# Side-chain changes in a minibinder against a DUF6884 domain-containing protein

The target is a DUF6884 domain-containing protein from Actinomycetes.

Target sequence: MTPISRLEPEQGLIIVSCSREKLVTTASVPALELYQGALTPRLRDHLSPEHRARLRILSGAHGLLHPDDLVGTYERKLRTLGEAQALQVRVSERLTIDLRDEGLRHVLVVLEPLYLAAVESLFDHAPPLTLTLLPNPVDWTGTSTVLSGWGWL

Starting binder sequence: NTGYNGKYPLTVAFEPLIDQLYEYRTPESEQRVRDVIAVLEEAIRRADGRKIIKAIIAASDLLEELKAEAAQ

Structure prediction before any mutation:
Amino acid sequence: MTPISRLEPEQGLIIVSCSREKLVTTASVPALELYQGALTPRLRDHLSPEHRARLRILSGAHGLLHPDDLVGTYERKLRTLGEAQALQVRVSERLTIDLRDEGLRHVLVVLEPLYLAAVESLFDHAPPLTLTLLPNPVDWTGTSTVLSGWGWL
Amino acid sequence: NTGYNGKYPLTVAFEPLIDQLYEYRTPESEQRVRDVIAVLEEAIRRADGRKIIKAIIAASDLLEELKAEAAQ
């Protein structure tokens, strides 16, 4: 767990799941403010603004969300590999923009296993990325340990 | 620290899944448990991301099946 070096913001990306727990609202709000589960509020509260901008939230209903994307509360839980693979097309389109950044080195992925199929392009990227996979979507301990190693917490 | 594409922390990230598979296995499921773990280990050795994803999903599905059987 020895830190290699502090990562610049463009060198890291954090992908987490949405949560059932959400703000009670009928309006569209920034994605970073909508989800009220165990992980997203802690990331919002503990990361600097420059590191919060590297957060991506995976939604079954909305695809890959950036923190400031305006979203409503509608959500879809993925139940099959086929559904996750279908979502992967939408997710790939947005994720391609992040993957073009030649500075990107490390991606932390905190998703239940089925949702990994939606971010498959991370695993085929060239040059290879360092991927850290945490299969429990509410794992603050694991998430904070990795981010501390990046120098982001 | 080394991993696939440099640093996949499989031992850290996925050991609980592997440990639970061994915990919940039965004589009837023993070979299935060994097979899913072997597929995952091979995918990791080859740094084959698609196979790693499929192997993790298969292992997680098997674990849920075994947990359901144990709860009966």
């Amino acid at each position: 767990m020895t830190p290699i070096s502090r990562l610049e913001p463009e060198q890291g990306l954090i992908i987490v799941s949405c949560s059932r727990e959400k703000l009670v609202t009928t309006a569209s709000v920034p994605a970073l403010e909508l989800y009220q589960g165990a992980l997203t509020p802690r990331l919002r509260d503990h990361l600097s603004p420059e590191h919060r901008a590297r957060l991506r939230i995976l939604s079954g209903a909305h695809g890959l969300l950036h923190p400031d994307d305006l979203v409503g509360t509608y959500e879809r839980k993925l139940r099959t590999l086929g559904e996750a693979q279908a979502l992967q097309v939408r997710v790939s389109e947005r994720l391609t923009i992040d993957l073009r950044d030649e500075g990107l080195r490390h991606v932390l992925v905190v998703l239940e296993p089925l949702y990994l199929a939606a971010v498959e392009s991370l695993f085929d990227h060239a040059p290879p990325l360092t991927l850290t996979l945490l299969p429990n979507p509410v794992d603050w301990t694991g998430t904070s340990t990795v981010l501390s190693g990046w120098g982001w917490l | 620290n080394t991993g696939y594409n440099g640093k996949y922390p499989l031992t850290v990230a996925f050991e609980p899944l592997i440990d639970q598979l061994y915990e919940y296995r039965t004589p009837e499921s023993e070979q299935r448990v060994r097979d899913v773990i072997a597929v995952l280990e091979e995918a990791i050795r080859r740094a084959d991301g698609r196979k790693i994803i499929k192997a993790i999903i298969a292992a997680s599905d098997l674990l849920e099946e075994l947990k359901a059987e144990a709860a009966q």

All structures and effects on binding described here are computed predictions, not measurements.

## Tyrosine in place of Gly49, asparagine in place of Arg50

The binder bearing Tyr49 and Asn50 is predicted to engage the target less tightly than the starting design, our reference until a variant improves on it. In the binder's third helix, Gly49 grazes target Phe123, while Arg50 forms salt bridges with target Glu120 and Asp124. The variant has no reliable pose, and the added bulk cannot be separated from the lost charge.

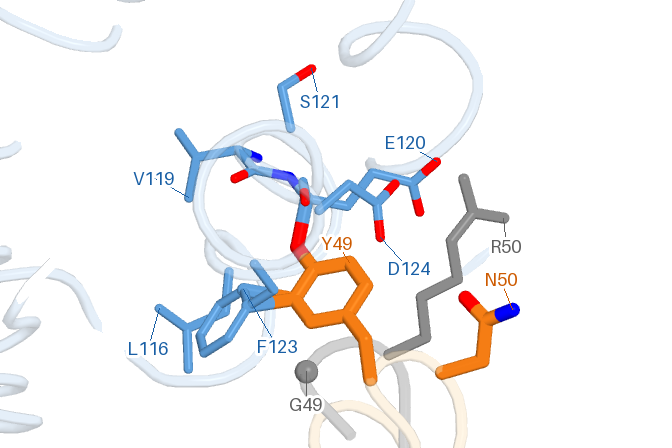
Tyr49 and Asn50 in place of Gly49 and Arg50 near target Glu120, Phe123 and Asp124, with old side chains gray, new ones orange and target residues blue. The close-ups each come from a single predicted structure, whose polar contacts are dashed; the text counts only contacts that most of the models share.

## Leucine in place of Gly49

The Leu49 variant is predicted to bind worse. It too cannot be placed with confidence, but the change now stands alone, suggesting that there is little room for a large side chain beside target Phe123.

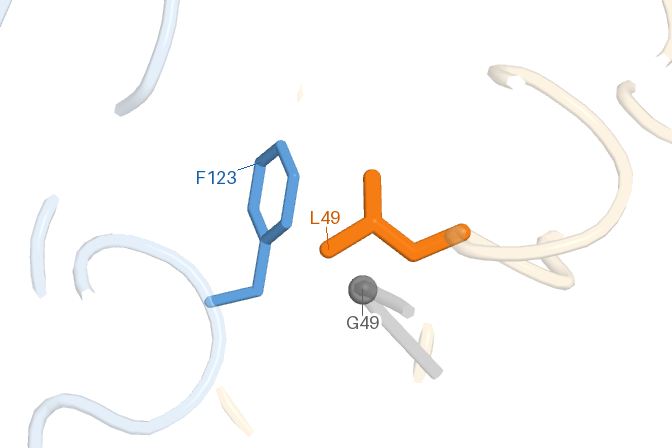
Leucine in place of Gly49, beside target Phe123.

## Arginine in place of Ile56

Modelling suggests that, with arginine in place of Ile56, the binder loses affinity. The isoleucine, further along the third helix, rests against target Pro113. No dependable pose emerges for arginine, though a charged group plausibly makes a poor partner for that nonpolar ring.

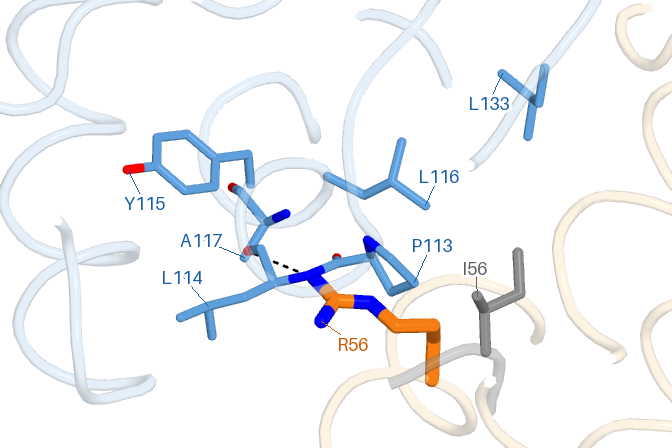
Arginine in place of Ile56, near target Pro113, Leu116 and Leu133.

## Leucine in place of Ile53

Against the reference, leucine in place of Ile53 comes out worse in the prediction. Ile53 lies against Leu116, Ala117, Glu120 and Phe123 on a target helix. The variant's pose is uncertain, but since leucine is the same size with different branching, I suspect that shape matters here.

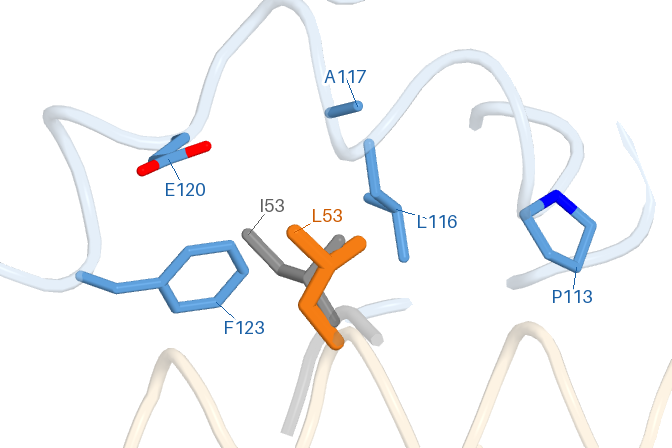
Leucine in place of Ile53, among target Leu116, Ala117, Glu120 and Phe123.

## Methionine in place of Ile52

The binder bearing Met52 is expected to hold the target about as tightly as the reference does. Ile52 has no persistent target contact, whereas the longer, flexible methionine reaches target Phe123. That contact brings no evident benefit, and the change is not kept.

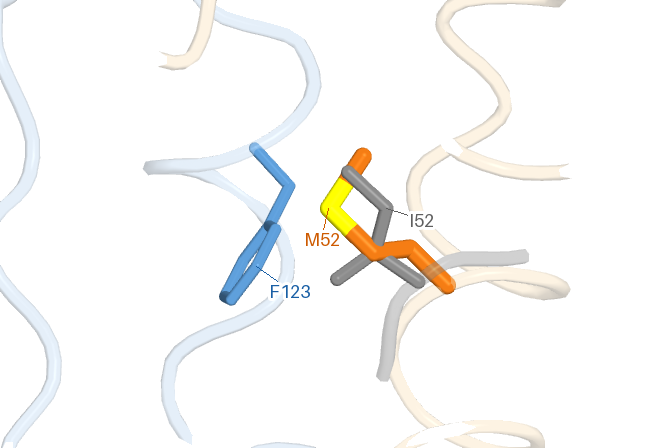
Methionine in place of Ile52, beside target Phe123.

## Arginine in place of Lys54

The Arg54 variant is predicted to bind better and becomes the reference. Lys54, in the third helix, has no steady partner on the target, but arginine leans on target Leu81 and forms a salt bridge with Glu120. The charge is unchanged, so the gain probably comes from arginine's reach and its broad, flat guanidinium group.

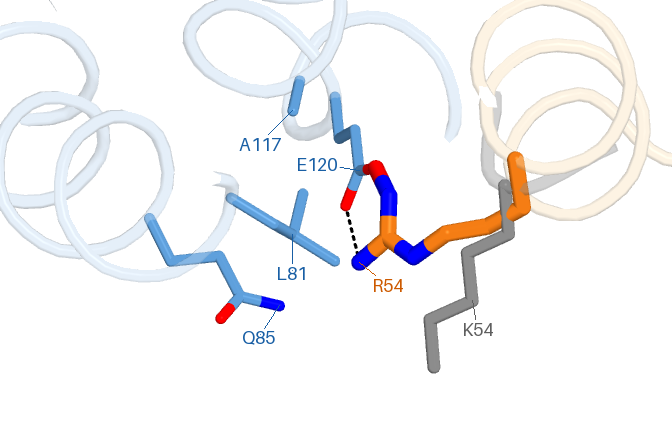
Arginine in place of Lys54, near target Leu81 and Glu120.

## Valine in place of Ala13, tryptophan in place of Gly49

With Val13 and Trp49 together, modelling suggests a large loss of affinity. Ala13, in the loop after the binder's second strand, makes a backbone hydrogen bond with target Leu133, which valine only brushes. Trp49 does lie against target Phe123, but the binder shifts, its Leu10 leaving target Leu131 and its Thr11 losing a backbone bond to target Leu133. Bulk at position 49 may pry the strand loose, although either change could contribute.

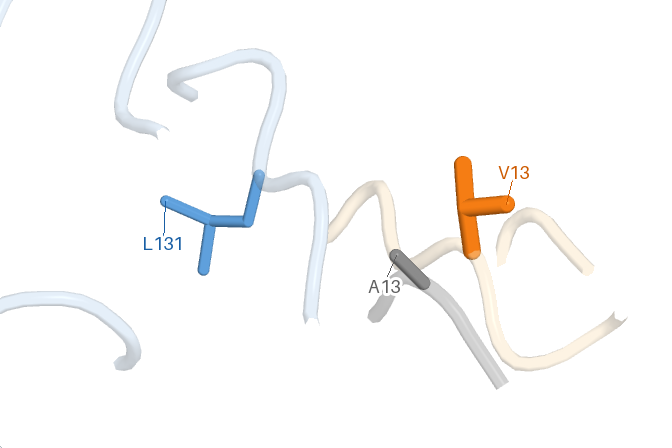
Valine in place of Ala13 near target Leu131, with the old binder laid onto the new pose.

## Glutamate in place of Thr11

Compared with the reference, glutamate in place of Thr11 is computed to be worse. Thr11, in the second strand, makes backbone hydrogen bonds with target Leu131 and Leu133 and contacts Thr132. Glutamate keeps only the Leu131 bond and lies against target Thr130, while binder Ala13 moves to target Leu131 and Thr132. The binder appears to slip along the target's strand, perhaps because glutamate fits beside Thr132 less well.

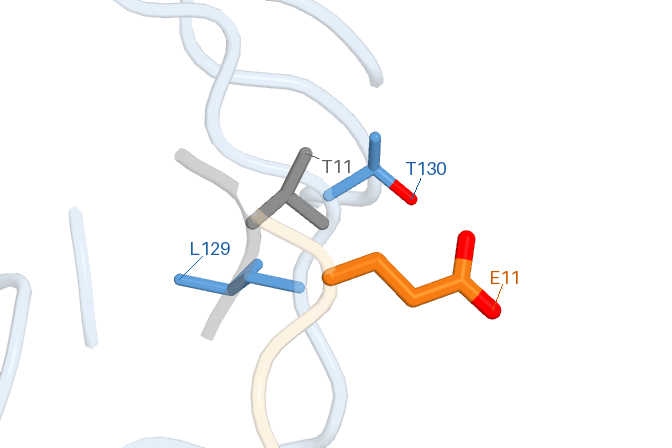
Glutamate in place of Thr11 near target Leu129 and Thr130, with the old binder laid onto the new pose.

## Tryptophan in place of Ser60

The binder bearing Trp60 is predicted to engage the target less tightly than the reference does. Ser60, in the third helix, touches target Pro113, and tryptophan extends this contact to Pro135. However, binder Ala13 loses its backbone bond to target Leu133, so accommodating the large ring may come at the expense of strand pairing.

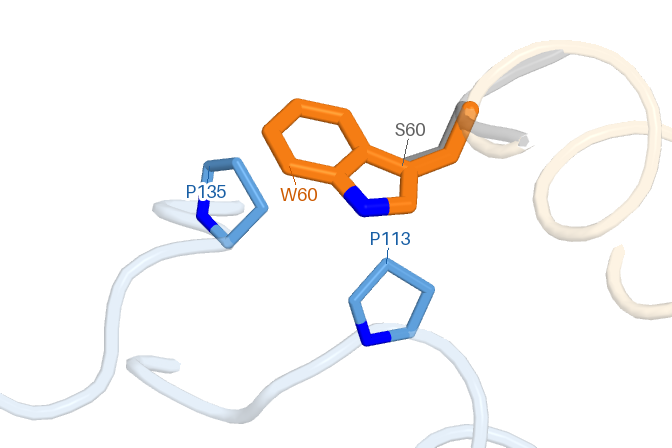
Tryptophan in place of Ser60 near target Pro113 and Pro135, with the old binder laid onto the new pose.

## Arginine in place of Pro9

The Arg9 variant is predicted to bind far better and becomes the reference, with Arg54 retained. Pro9, in the second strand, already makes a backbone hydrogen bond with target Leu131. Arginine keeps it, adds a backbone bond to target Leu129 and lies against Thr130, while binder Tyr8 settles onto target Leu131. Proline lacks an amide hydrogen to donate, so the gain may owe more to extended strand pairing than to the positive charge.

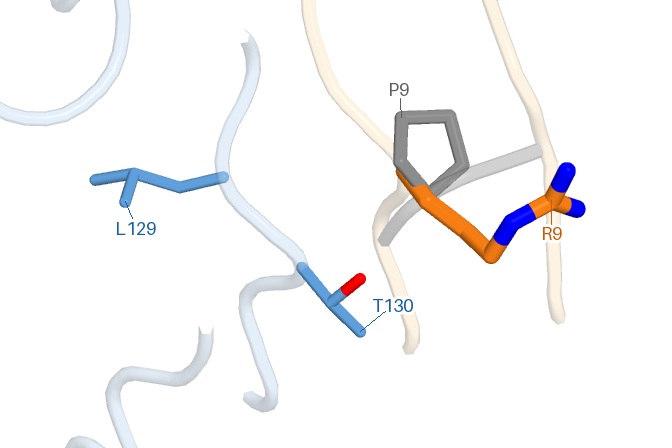
Arginine in place of Pro9, beside target Leu129 and Thr130.

## Valine in place of Ile56, tryptophan in place of Ser60

Modelling suggests that the binder loses affinity on taking Val56 and Trp60. Both positions still contact target Pro113, and binder Phe14 now meets target Pro135, but the backbone bond from Ala13 to target Leu133 disappears. This echoes Trp60 alone, which makes tryptophan the likely cause and leaves valine's effect unknown.

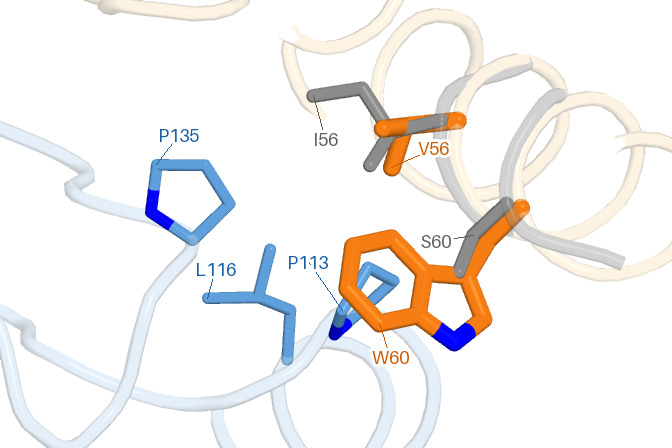
Valine and tryptophan in place of Ile56 and Ser60, near target Pro113, Leu116 and Pro135.

## Isoleucine in place of Leu17, arginine in place of Gln31

Set against the reference, the combination of Ile17 and Arg31 is predicted to be equivalent and is not kept. In the binder's first helix, Ile17 picks up a contact with target Pro135 that leucine lacks, without apparent benefit. Position 31, in the second helix, has no lasting target contact with either side chain.

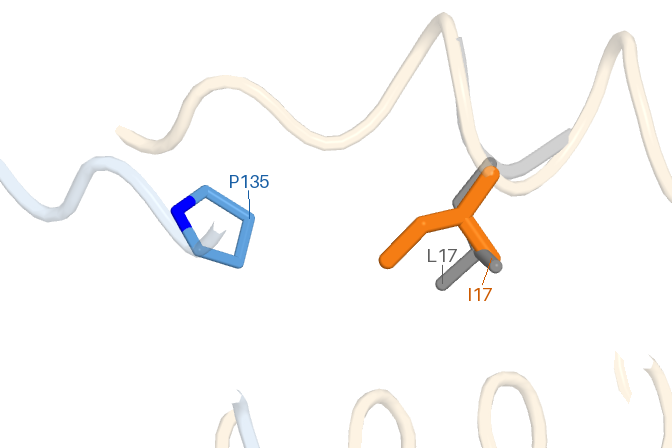
Isoleucine in place of Leu17, beside target Pro135.

## Isoleucine in place of Ala13

The binder bearing Ile13 is expected to hold the target less tightly than the reference does. Isoleucine preserves the backbone bond to target Leu133 and adds nonpolar contact with Leu134. Meanwhile binder Ile56 gains target Leu116 and binder Ile53 loses target Glu120. The third helix may sit a little differently, but these contacts do not clearly explain the loss.

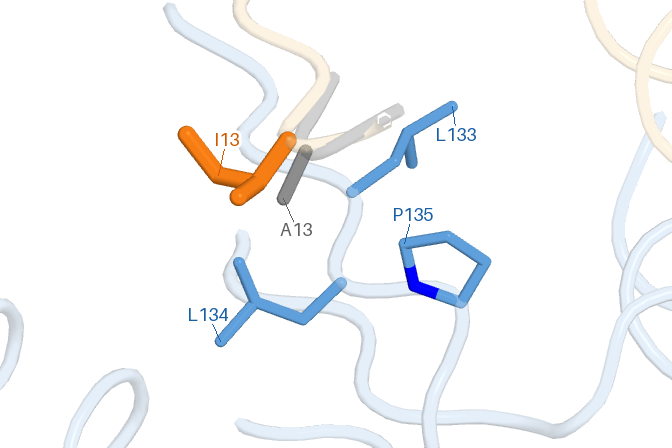
Isoleucine in place of Ala13, near target Leu133, Leu134 and Pro135.

## Lysine in place of Ile56

The Lys56 variant is predicted to bind far worse. Lysine still reaches target Pro113, but binder Ser60 comes away from that proline and binder Val12 from target Leu133. Taken with the arginine result, this suggests that the nonpolar patch tolerates long, positively charged side chains poorly.

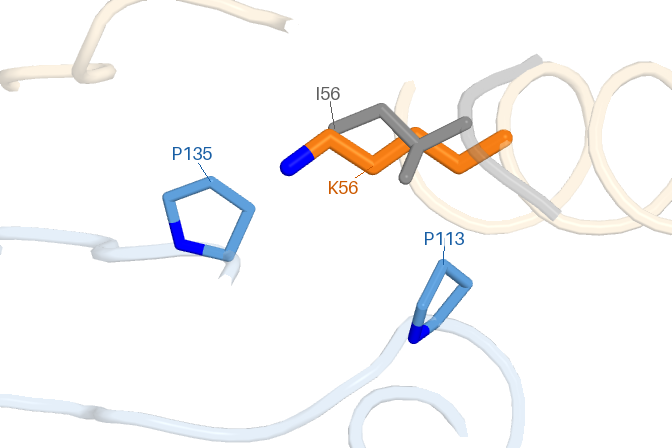
Lysine in place of Ile56, near target Pro113 and Pro135.

## Tryptophan in place of Arg50

With tryptophan in place of Arg50, the modelled affinity falls sharply. In the reference, arginine forms salt bridges with target Glu120 and Asp124, hydrogen bonds to the Glu120 backbone and lies against Glu120 and Phe123. Tryptophan retains only the packing against Glu120, while binder Ile56 gains target Leu116. A rigid, bulky ring seems ill suited to this acidic surface.

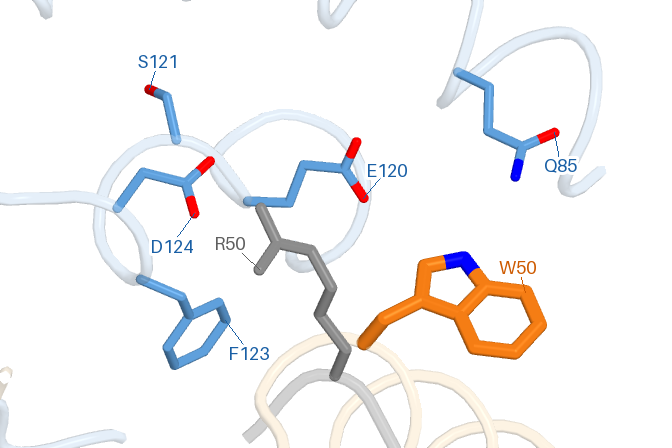
Tryptophan in place of Arg50, near target Glu120, Phe123 and Asp124.

## Valine in place of Ile52, leucine in place of Ile56

Relative to the reference, the combination of Val52 and Leu56 is computed to be better, and both changes join Arg9 and Arg54 in the new reference. Leu56 keeps isoleucine's contact with target Pro113 and also reaches Pro135. Val52 just grazes target Leu133, where Ile52 has no steady contact. Spanning the prolines with a nonpolar side chain is an attractive explanation, but neither change is tested alone.

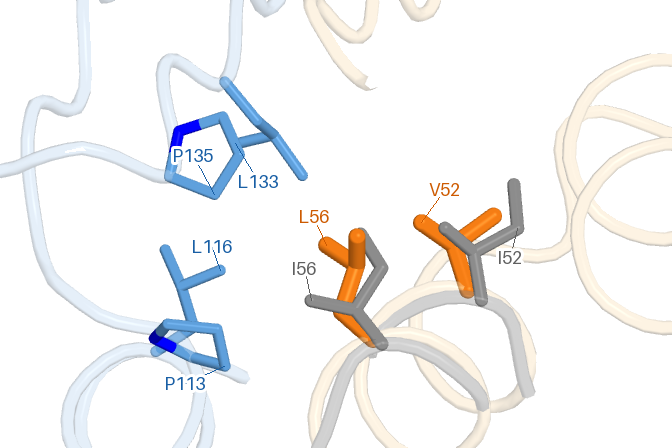
Valine and leucine in place of Ile52 and Ile56, near target Pro113, Leu133 and Pro135.

## Histidine in place of Thr11

The binder bearing His11 is predicted to engage the target about as tightly as the reference does, so threonine stays. Histidine preserves the backbone bonds to target Leu131 and Leu133 and the contact with Thr132, and binder Tyr8 gains target Leu129. Set beside glutamate, this suggests that the side chain can vary provided the strands stay in register.

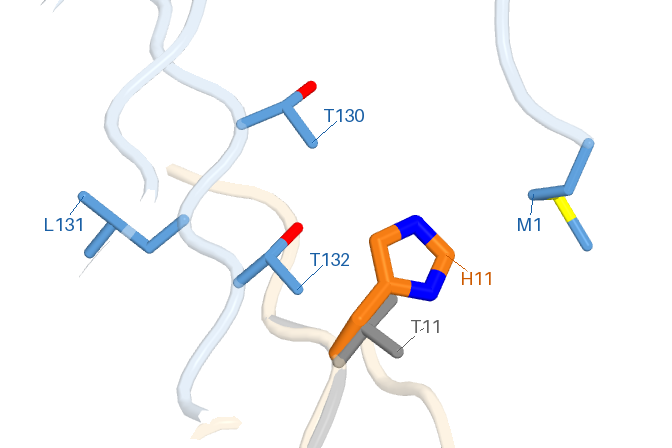
Histidine in place of Thr11, near target Thr130, Leu131 and Thr132.

## Leucine in place of Ala13, glutamate in place of Arg50

The variant with Leu13 and Glu50 is predicted to bind about as well and is not carried forward. Leu13 keeps the backbone bond to target Leu133 and adds contact with Leu134. Glu50 gives up arginine's salt bridges and puts a negative charge near target Glu120, so the contacts do not readily explain the tie. Leucine might offset a cost, although isoleucine also reaches Leu134 and fares worse, or the salt bridges may matter less than they appear to.

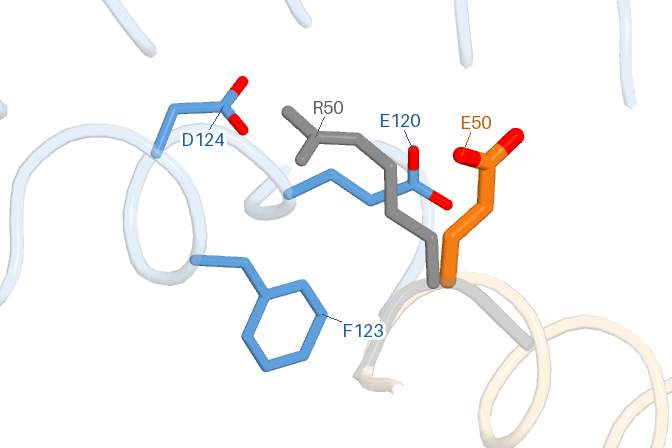
Glutamate in place of Arg50, near target Glu120, Phe123 and Asp124.

## Methionine in place of Lys7, leucine in place of Ile53

Modelling suggests that, with Met7 and Leu53, the binder loses affinity. Position 7, in a binder loop, only skims the target around His125 and Leu129 with either side chain. Leu53 keeps target Leu116, Ala117 and Glu120 but loses Phe123, and binder Arg50 no longer packs against target Glu120. This agrees with the result for Leu53 alone, though methionine may contribute.

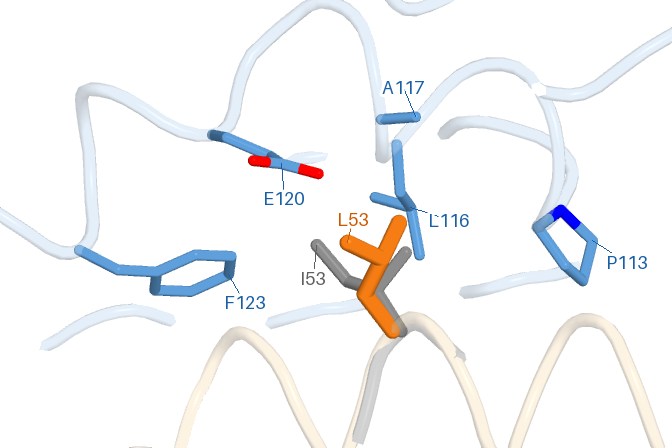
Leucine in place of Ile53, near target Leu116, Ala117, Glu120 and Phe123.

## The final design and what the target wants

The best design overall carries arginine in place of Pro9, valine in place of Ile52, arginine in place of Lys54 and leucine in place of Ile56. It is predicted to bind far better than the starting design, with a confidently modelled interface.

Final binder sequence: NTGYNGKYRLTVAFEPLIDQLYEYRTPESEQRVRDVIAVLEEAIRRADGRKVIRALIAASDLLEELKAEAAQ

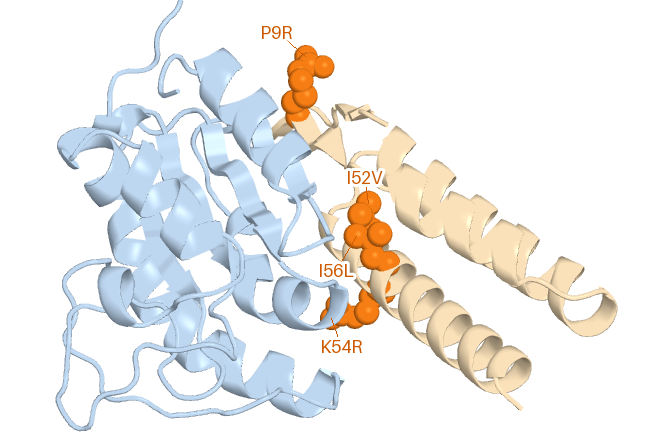
The whole final complex, with the target pale blue, the binder pale orange and side chains that differ from the start as orange spheres.

The predictions favor a binder whose residues 9, 11 and 13 pair, backbone to backbone, with target Leu129, Leu131 and Leu133. Position 9 does much better as arginine than as proline, probably because its backbone can donate a hydrogen bond. Threonine or histidine suits position 11, and alanine suffices at 13. Alongside them, binder Tyr8, Leu10 and Val12 supply aromatic and aliphatic cover for target Phe123, Leu131 and Leu133.

On the binder's third helix, the predictions favor glycine at 49, isoleucine at 53 against the target helix, and nonpolar Leu56 and Ile57 with a small Ser60 around target Pro113. The benefit of Leu56 is seen only together with Val52. Arginines at 50 and 54 complement the target's acidic patch around Glu120, although Glu50 is tolerated in company with Leu13.

The changes to avoid, as modelled, are bulk at binder position 49, tryptophan at 50 or 60, leucine at 53, positive charge at 56, glutamate at 11 and isoleucine at 13. An extra side-chain contact is a poor trade when it costs backbone pairing with the target's strand.